The target, a carboxymuconolactone decarboxylase family protein from Glutamicibacter arilaitensis, has the sequence: MSDRTAELINLRVSQINGCAYCLDLHARKALGASETLQRITLLRAWDECGGLFTEEECAALAIAEAATDLPNPEERIAAVASARLVLSDEQVAAIQWIAIAMNAFNRISILLRHPVKERELS

The starting binder is a nanobody, numbered sequentially rather than by an antibody scheme: EVQLVESGGGLVQPGGSLRLSCVGSGRDVMSGAAGWYRQAPGQEPEFLARIKSDDSTHYADSVKGRFTISRDLAKSTVYLQMDYLKPEDTAVYYCNAYVRPTHRAAWGQGTQVTVSS

Folding the sequences together gives this model.
Amino acid sequence: MSDRTAELINLRVSQINGCAYCLDLHARKALGASETLQRITLLRAWDECGGLFTEEECAALAIAEAATDLPNPEERIAAVASARLVLSDEQVAAIQWIAIAMNAFNRISILLRHPVKERELS
Amino acid sequence: EVQLVESGGGLVQPGGSLRLSCVGSGRDVMSGAAGWYRQAPGQEPEFLARIKSDDSTHYADSVKGRFTISRDLAKSTVYLQMDYLKPEDTAVYYCNAYVRPTHRAAWGQGTQVTVSS
């Protein structure tokens, strides 16, 4: 799995959980992995963006949301079943584990009240 | 909403050919990944072929060389060309698609293919 796709998952999970520290960190990592401001800004509305995100990226984001929100069983099953049309079983498993790990890091940072530092514009 | 409709099934003799069609409601419905599956009575569904949004294809070993998947985006249609049909190919054939506007899978109702002399 590419670093770019991993950072999309990290950002989306962090948006849902409202983790400021993780949003700051992973926005920088995403830009370093060739992400664009447009895609990062629109990520919270990815399902309305047409072809701005690939079908593989949309499937990954749907899994990440399902893993984070834990919607009813029908929605969780539908997200994974739909993803299997475009992703391998190994890719689906990797996405699930990345999302689970980011949920854990979000909770730690939120509970510890990790500060966000203002950075200098160089 | 999104509907996929299979057609082109029927009765054919062994060694014959059929072309199945799967028509989606709307242009964007068939622009994502799409595929064909079949299910014979008392059997689990079997994957046959997939075409991805970049037009790359993948086939199950059981049909490789005999079946060809293709797509016509202008007609919102995915095809399965089936050649050298055998009695073992008898099943209900289903298409599916990853619907890009909704990011959800859609399935057709199925079309019966029967291969017998």
């Amino acid at each position: 799995m590419s670093d770019r796709t991993a950072e999309l998952i990290n950002l989306r999970v962090s948006q849902i959980n409202g983790c400021a520290y993780c949003l700051d960190l992973h926005a920088r990592k995403a830009l370093g992995a060739s992400e664009t401001l447009q895609r990062i800004t629109l990520l919270r509305a990815w399902d309305e963006c047409g072809g701005l995100f690939t079908e593989e990226e949309c499937a990954a984001l749907a899994i990440a949301e399902a893993a984070t929100d834990l919607p009813n069983p029908e929605e969780r099953i539908a997200a994974v079943a739909s993803a299997r049309l475009v992703l391998s079983d190994e890719q689906v498993a990797a996405i699930q584990w990345i999302a689970i790990a980011m949920n854990a890091f979000n909770r730690i940072s939120i509970l510890l009240r990790h500060p966000v530092k203002e950075r200098e514009l160089s | 909403e999104v509907q996929l409709v299979e057609s082109g099934g029927g009765l054919v003799q062994p060694g014959g050919s059929l072309r199945l069609s799967c028509v989606g409601s709307g242009r964007d419905v068939m622009s994502g990944a799409a595929g064909w599956y079949r299910q014979a009575p008392g059997q689990e569904p079997e994957f046959l072929a997939r075409i991805k949004s970049d037009d790359s294809t993948h086939y199950a070993d059981s049909v490789k060389g005999r079946f060809t998947i293709s797509r016509d985006l202008a007609k919102s249609t995915v095809y399965l060309q089936m050649d050298y049909l055998k009695p073992e190919d008898t099943a209900v054939y289903y298409c599916n698609a990853y619907v890009r506007p909704t990011h959800r899978a859609a399935w057709g109702q199925g079309t019966q293919v029967t291969v017998s002399s």

On the target, the site comprises loop residues between Trp46 and Thr54 and helical residues from Glu55 to Glu65 and from Ile77 to Val86. The starting nanobody has no reliably modelled binding position. Each candidate is made from, and compared with, the best design so far, called the template. All structures and effects come from computation, and none is measured experimentally.

The first candidate carries R100K in CDR3 and is predicted to be neutral. The edit keeps the positive charge, and neither side chain yields a dependable complex. The template stays.

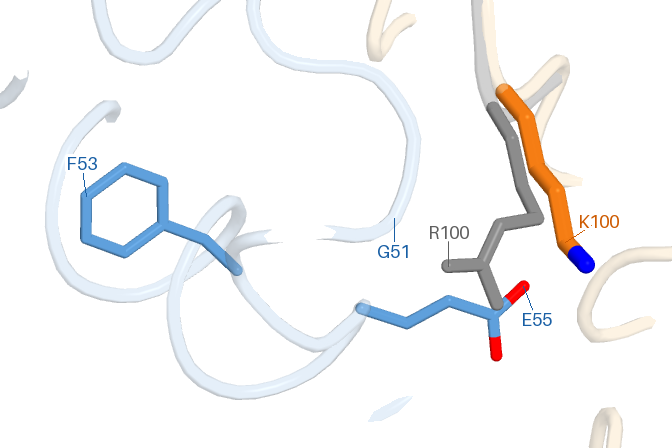
R100K near target Gly51, Phe53 and Glu55, with the old side chain gray, the new one orange and target residues blue. Here and below, any dashes link polar atoms that lie close in one sampled model; a bond that most other predictions lack is treated as absent in the text.

With G32L and A33G in CDR1 and S53T in CDR2, predicted affinity is about the same. The nanobody's placement remains uncertain, and the edits are not kept.

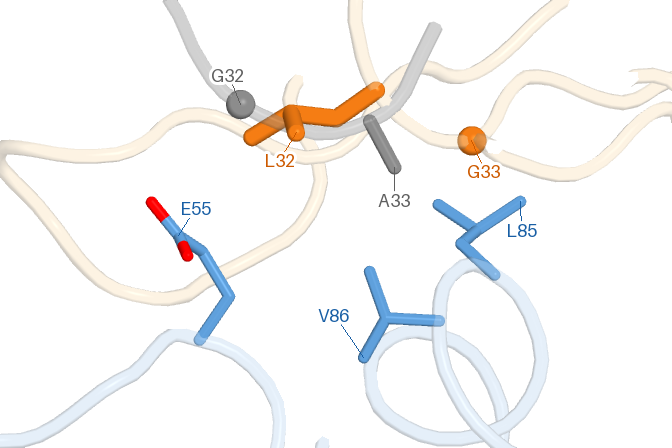
A33G and G32L beside target Glu55, Leu85 and Val86.

A97W, H103L and R104F in CDR3 give a predicted loss. All three add hydrophobic surface, but without a settled complex, contacts cannot explain the decline.

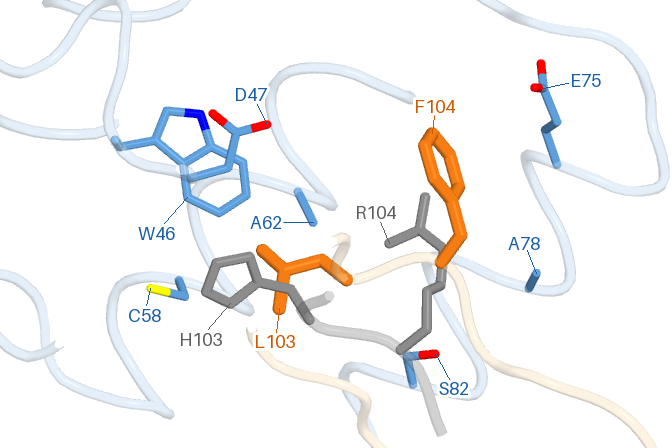
H103L and R104F with target residues including Trp46, Asp47 and Cys58.

A candidate combining G32R and A33N in CDR1 with K52V in CDR2 is expected to be a weaker binder. Again there are no trustworthy contacts to interpret, and the starting sequence remains the template.

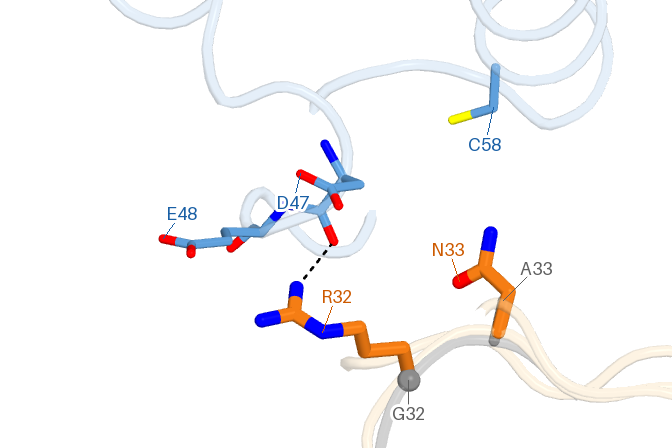
A33N and G32R near target Asp47, Glu48 and Cys58, with the old binder laid onto the new pose.

H103N in CDR3 produces a large predicted gain. The nanobody now takes a defined position, with Asn103 hydrogen bonding to the backbone of target Gly50 and resting against Cys58. A compact amide probably meets this loop's backbone better than the histidine ring can. This candidate becomes the template.

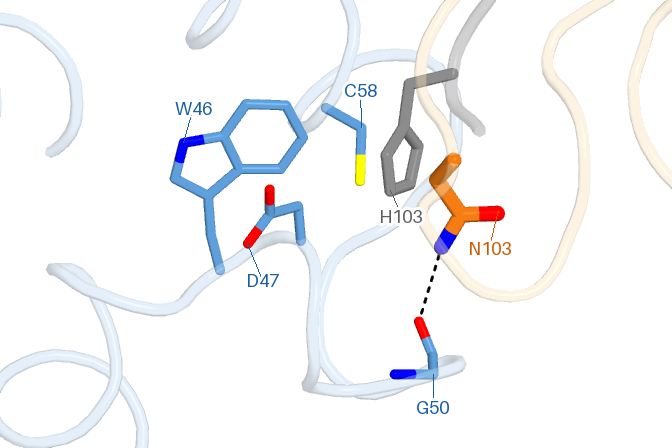
H103N among target Trp46, Asp47, Gly50 and Cys58.

Together, Y98F, T102S and A105N in CDR3 are predicted to be beneficial. Tyr98 lies against target Ala59, Ser82 and Leu85 and hydrogen bonds to the backbone of Ser82 and Ala83; Phe98, lacking the hydroxyl, lies against Glu55 and Cys58 instead. Asn105 presses on Ser82, which alanine only grazes, while position 102 stays peripheral.

Elsewhere, binder Ala33 and Tyr37 reach target Leu85 and binder Arg100 bonds to the Gly50 backbone, although binder Ser53 loses its bond to Glu55 and binder Asn96 its packing on Ser82. The interface seems to settle differently, and no single edit can be credited. All three enter the template.

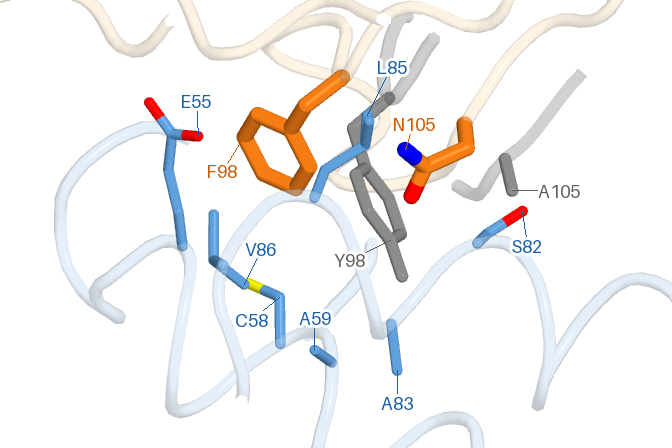
Y98F and A105N with target residues including Glu55, Cys58, Ser82 and Leu85.

Predicted affinity is much lower with R100P. Arg100 lies along target Gly50 and Gly51 and hydrogen bonds to the backbone of Gly50 and Phe53. Proline has no hydrogen to donate and keeps no lasting contact, which probably explains the loss. Binder Trp107 gains contact with Ser82, but binder Ala33 leaves Leu85.

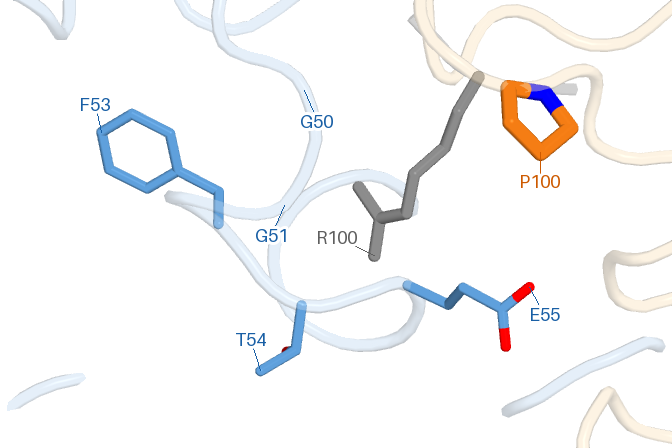
R100P facing target Gly50, Gly51 and Phe53.

G35P, at the end of CDR1, is predicted to be strongly deleterious. Gly35 only brushes target Leu85, yet with proline the complex is no longer well defined. So marginal a contact explains little; proline may distort the underlying strand.

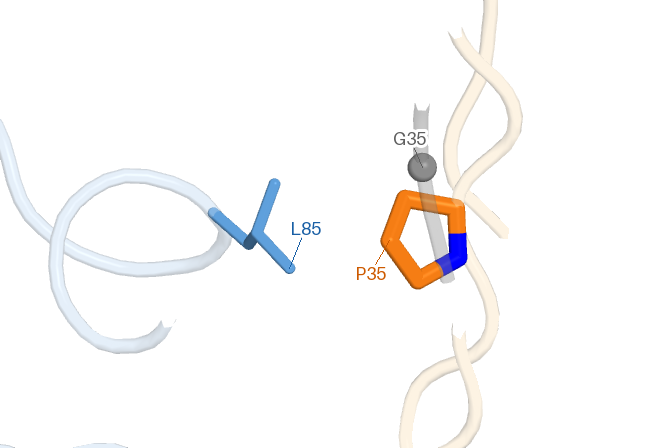
G35P next to target Leu85.

A97P, at the base of CDR3, brings a large predicted loss. Ala97 also scarcely meets target Leu85, and the candidate has no reliable placement. The cause may again lie in the backbone, since proline removes an amide hydrogen and restricts rotation.

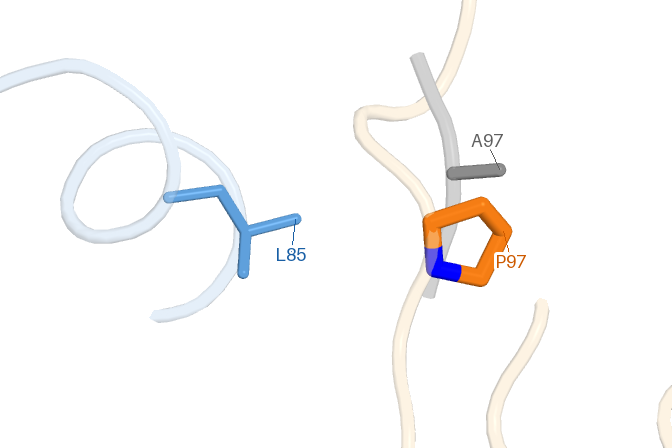
A97P next to target Leu85.

The candidate with M30F in CDR1, K52R in CDR2 and V99L in CDR3 is expected to be a stronger binder. Lys52 forms a salt bridge with target Glu56, whereas Arg52, with its broader guanidinium group, bridges both Glu55 and Glu56. Both touch Val86. Positions 30 and 99 make no persistent target contact before or after, and binder Arg100 gives up Gly51. The added salt bridge is a plausible cause, though K52R is not tested alone. All three edits are carried forward.

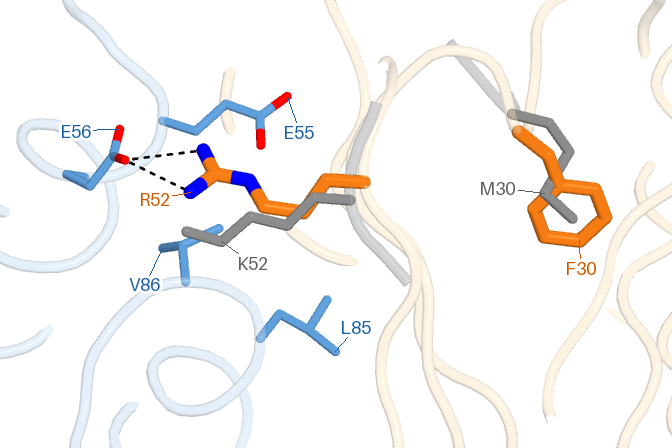
K52R and M30F with target Glu55, Glu56, Leu85 and Val86.

R50L in CDR2 makes predicted affinity far lower. Leucine sits against target Leu85 just as arginine does, but binder Arg52 loses its salt bridges to Glu55 and Glu56, and new packing by binder Arg100 and Asn103 does not compensate. Arg50 may therefore help hold CDR2 in place against the acidic pair.

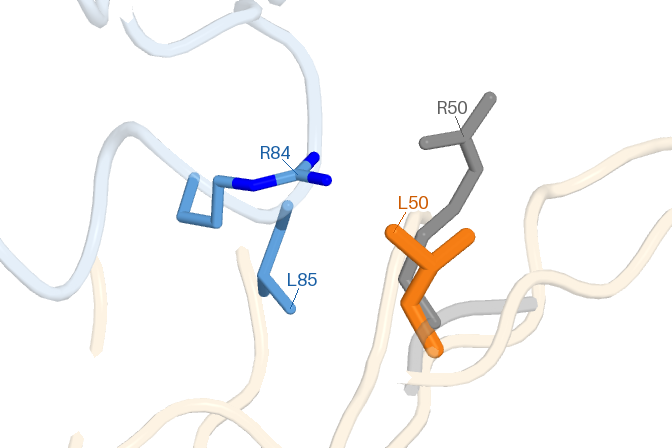
R50L beside target Arg84 and Leu85.

For R52Y, the predicted loss is large. Arg52 pairs with target Glu55 and Glu56 and touches Val86, whereas the tyrosine candidate finds no dependable position. An uncharged ring cannot form those salt bridges, which suggests that positive charge matters here.

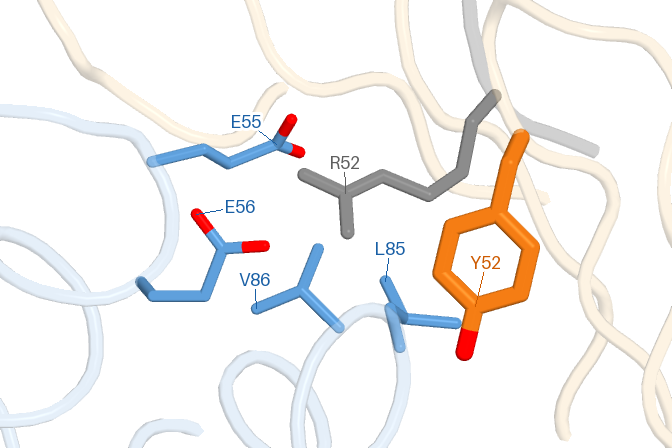
R52Y facing target Glu55, Glu56 and Val86.

G32Y in CDR1, with P101R and N103W in CDR3, is predicted to be highly deleterious. In the template, Gly32 skims target Glu55 and Pro101 skims the loop from Asp47 to Gly50, while Asn103 bonds to the backbone of Trp46 and Gly50 and nestles against Cys58. With three larger side chains, no defined complex remains. Crowding is plausible, but cannot be assigned to one edit.

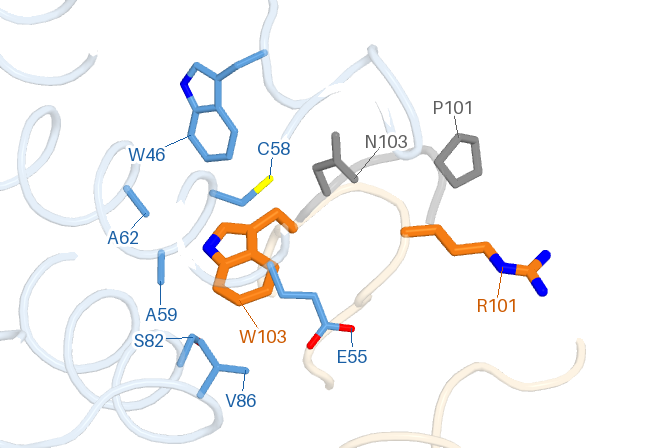
N103W and P101R with target residues including Trp46, Glu55 and Cys58.

Restoring starting residues through F98Y, N103H and N105A gives a candidate expected to be a far weaker binder. Its placement becomes uncertain, so the contacts of Phe98 with target Glu55 and Cys58, Asn103 with the loop and Asn105 with Ser82 are no longer supported. Tyr98 and Ala105 both occur in an earlier well-defined complex, making His103 the likeliest cause.

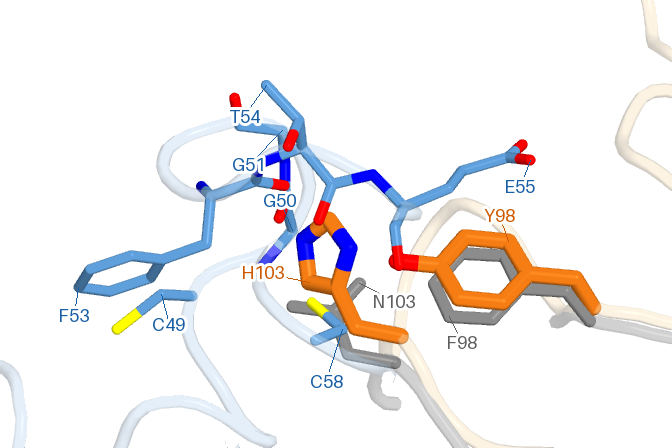
N103H and F98Y near target Gly50, Glu55 and Cys58, with the variant laid onto the earlier design's pose.

With A34F in CDR1, R50T in CDR2 and N103Y in CDR3, predicted affinity is much lower. Phe34, like alanine, hardly reaches target Leu85. Thr50 keeps the Leu85 contact and adds a bond to its backbone, but Tyr103 holds none of the asparagine's contacts. As with R50L, binder Arg52 loses its salt bridges, here bonding to the Leu85 backbone instead, and binder Tyr37 leaves Leu85. These losses apparently outweigh the gains, which include a bond from binder Ser53 to Glu55.

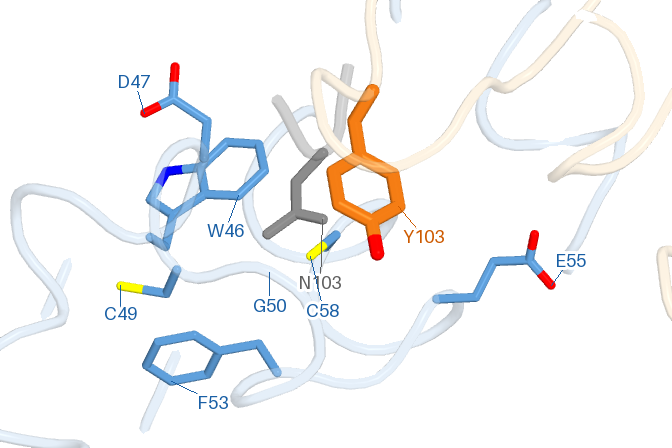
N103Y with target residues including Trp46, Gly50 and Cys58.

A33K in CDR1, R50M in CDR2 and N96L in CDR3 cause a large predicted loss. All three original residues lie against target Leu85, and Asn96 also hydrogen bonds to Ser82, which a leucine side chain cannot do. The candidate has no reliable placement, perhaps because the fit around Leu85 is disturbed, though the edits cannot be separated.

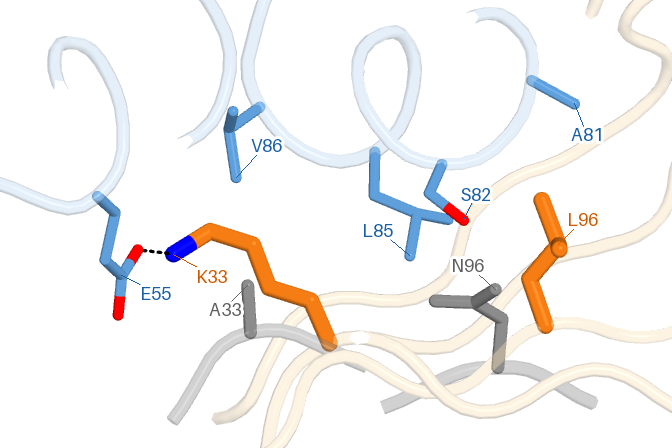
A33K and N96L with target residues including Ala81, Ser82 and Leu85.

The best design carries M30F, K52R, Y98F, V99L, T102S, H103N and A105N. It has a confidently modelled interface and far higher predicted affinity than the start, and its sequence is: EVQLVESGGGLVQPGGSLRLSCVGSGRDVFSGAAGWYRQAPGQEPEFLARIRSDDSTHYADSVKGRFTISRDLAKSTVYLQMDYLKPEDTAVYYCNAFLRPSNRNAWGQGTQVTVSS

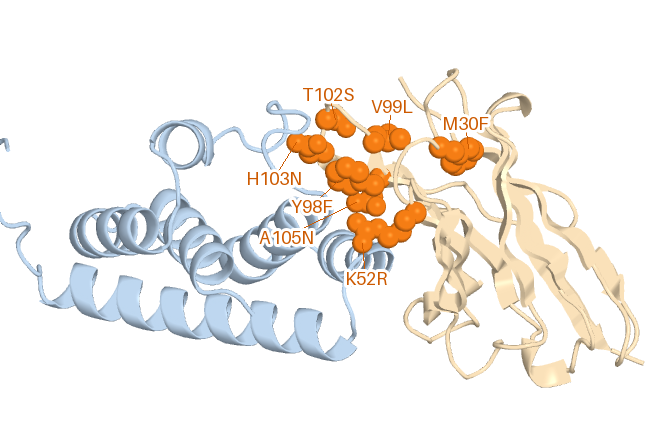
The final complex, with the target pale blue, the binder pale orange and side chains that differ from the start as orange spheres.

Against this target, the predictions favor hydrogen bonds to the loop backbone, from a compact Asn103 to Trp46 and Gly50 and from Arg100 to Gly50 and Phe53. They also favor positive charge opposite the acidic residues, with binder Arg52 at Glu55 and Glu56 and binder Arg104 at Asp47 and Glu65. Between these, the binder's aromatic Phe98 covers Glu55 and Cys58.

On the other helix, target Leu85 is enclosed by binder Ala33, Tyr37, Arg50 and Asn96, and target Ser82 is met by Asn96, Asn105 and Trp107. Framework Pro45 and Phe47 extend the contact to target Ile77 and Arg84, although no framework position is varied. The predictions disfavor proline at binder positions 35, 97 and 100, tyrosine at 52 and replacement of Arg50. Candidates with a ring at 103 also fare poorly, though only H103N isolates that position.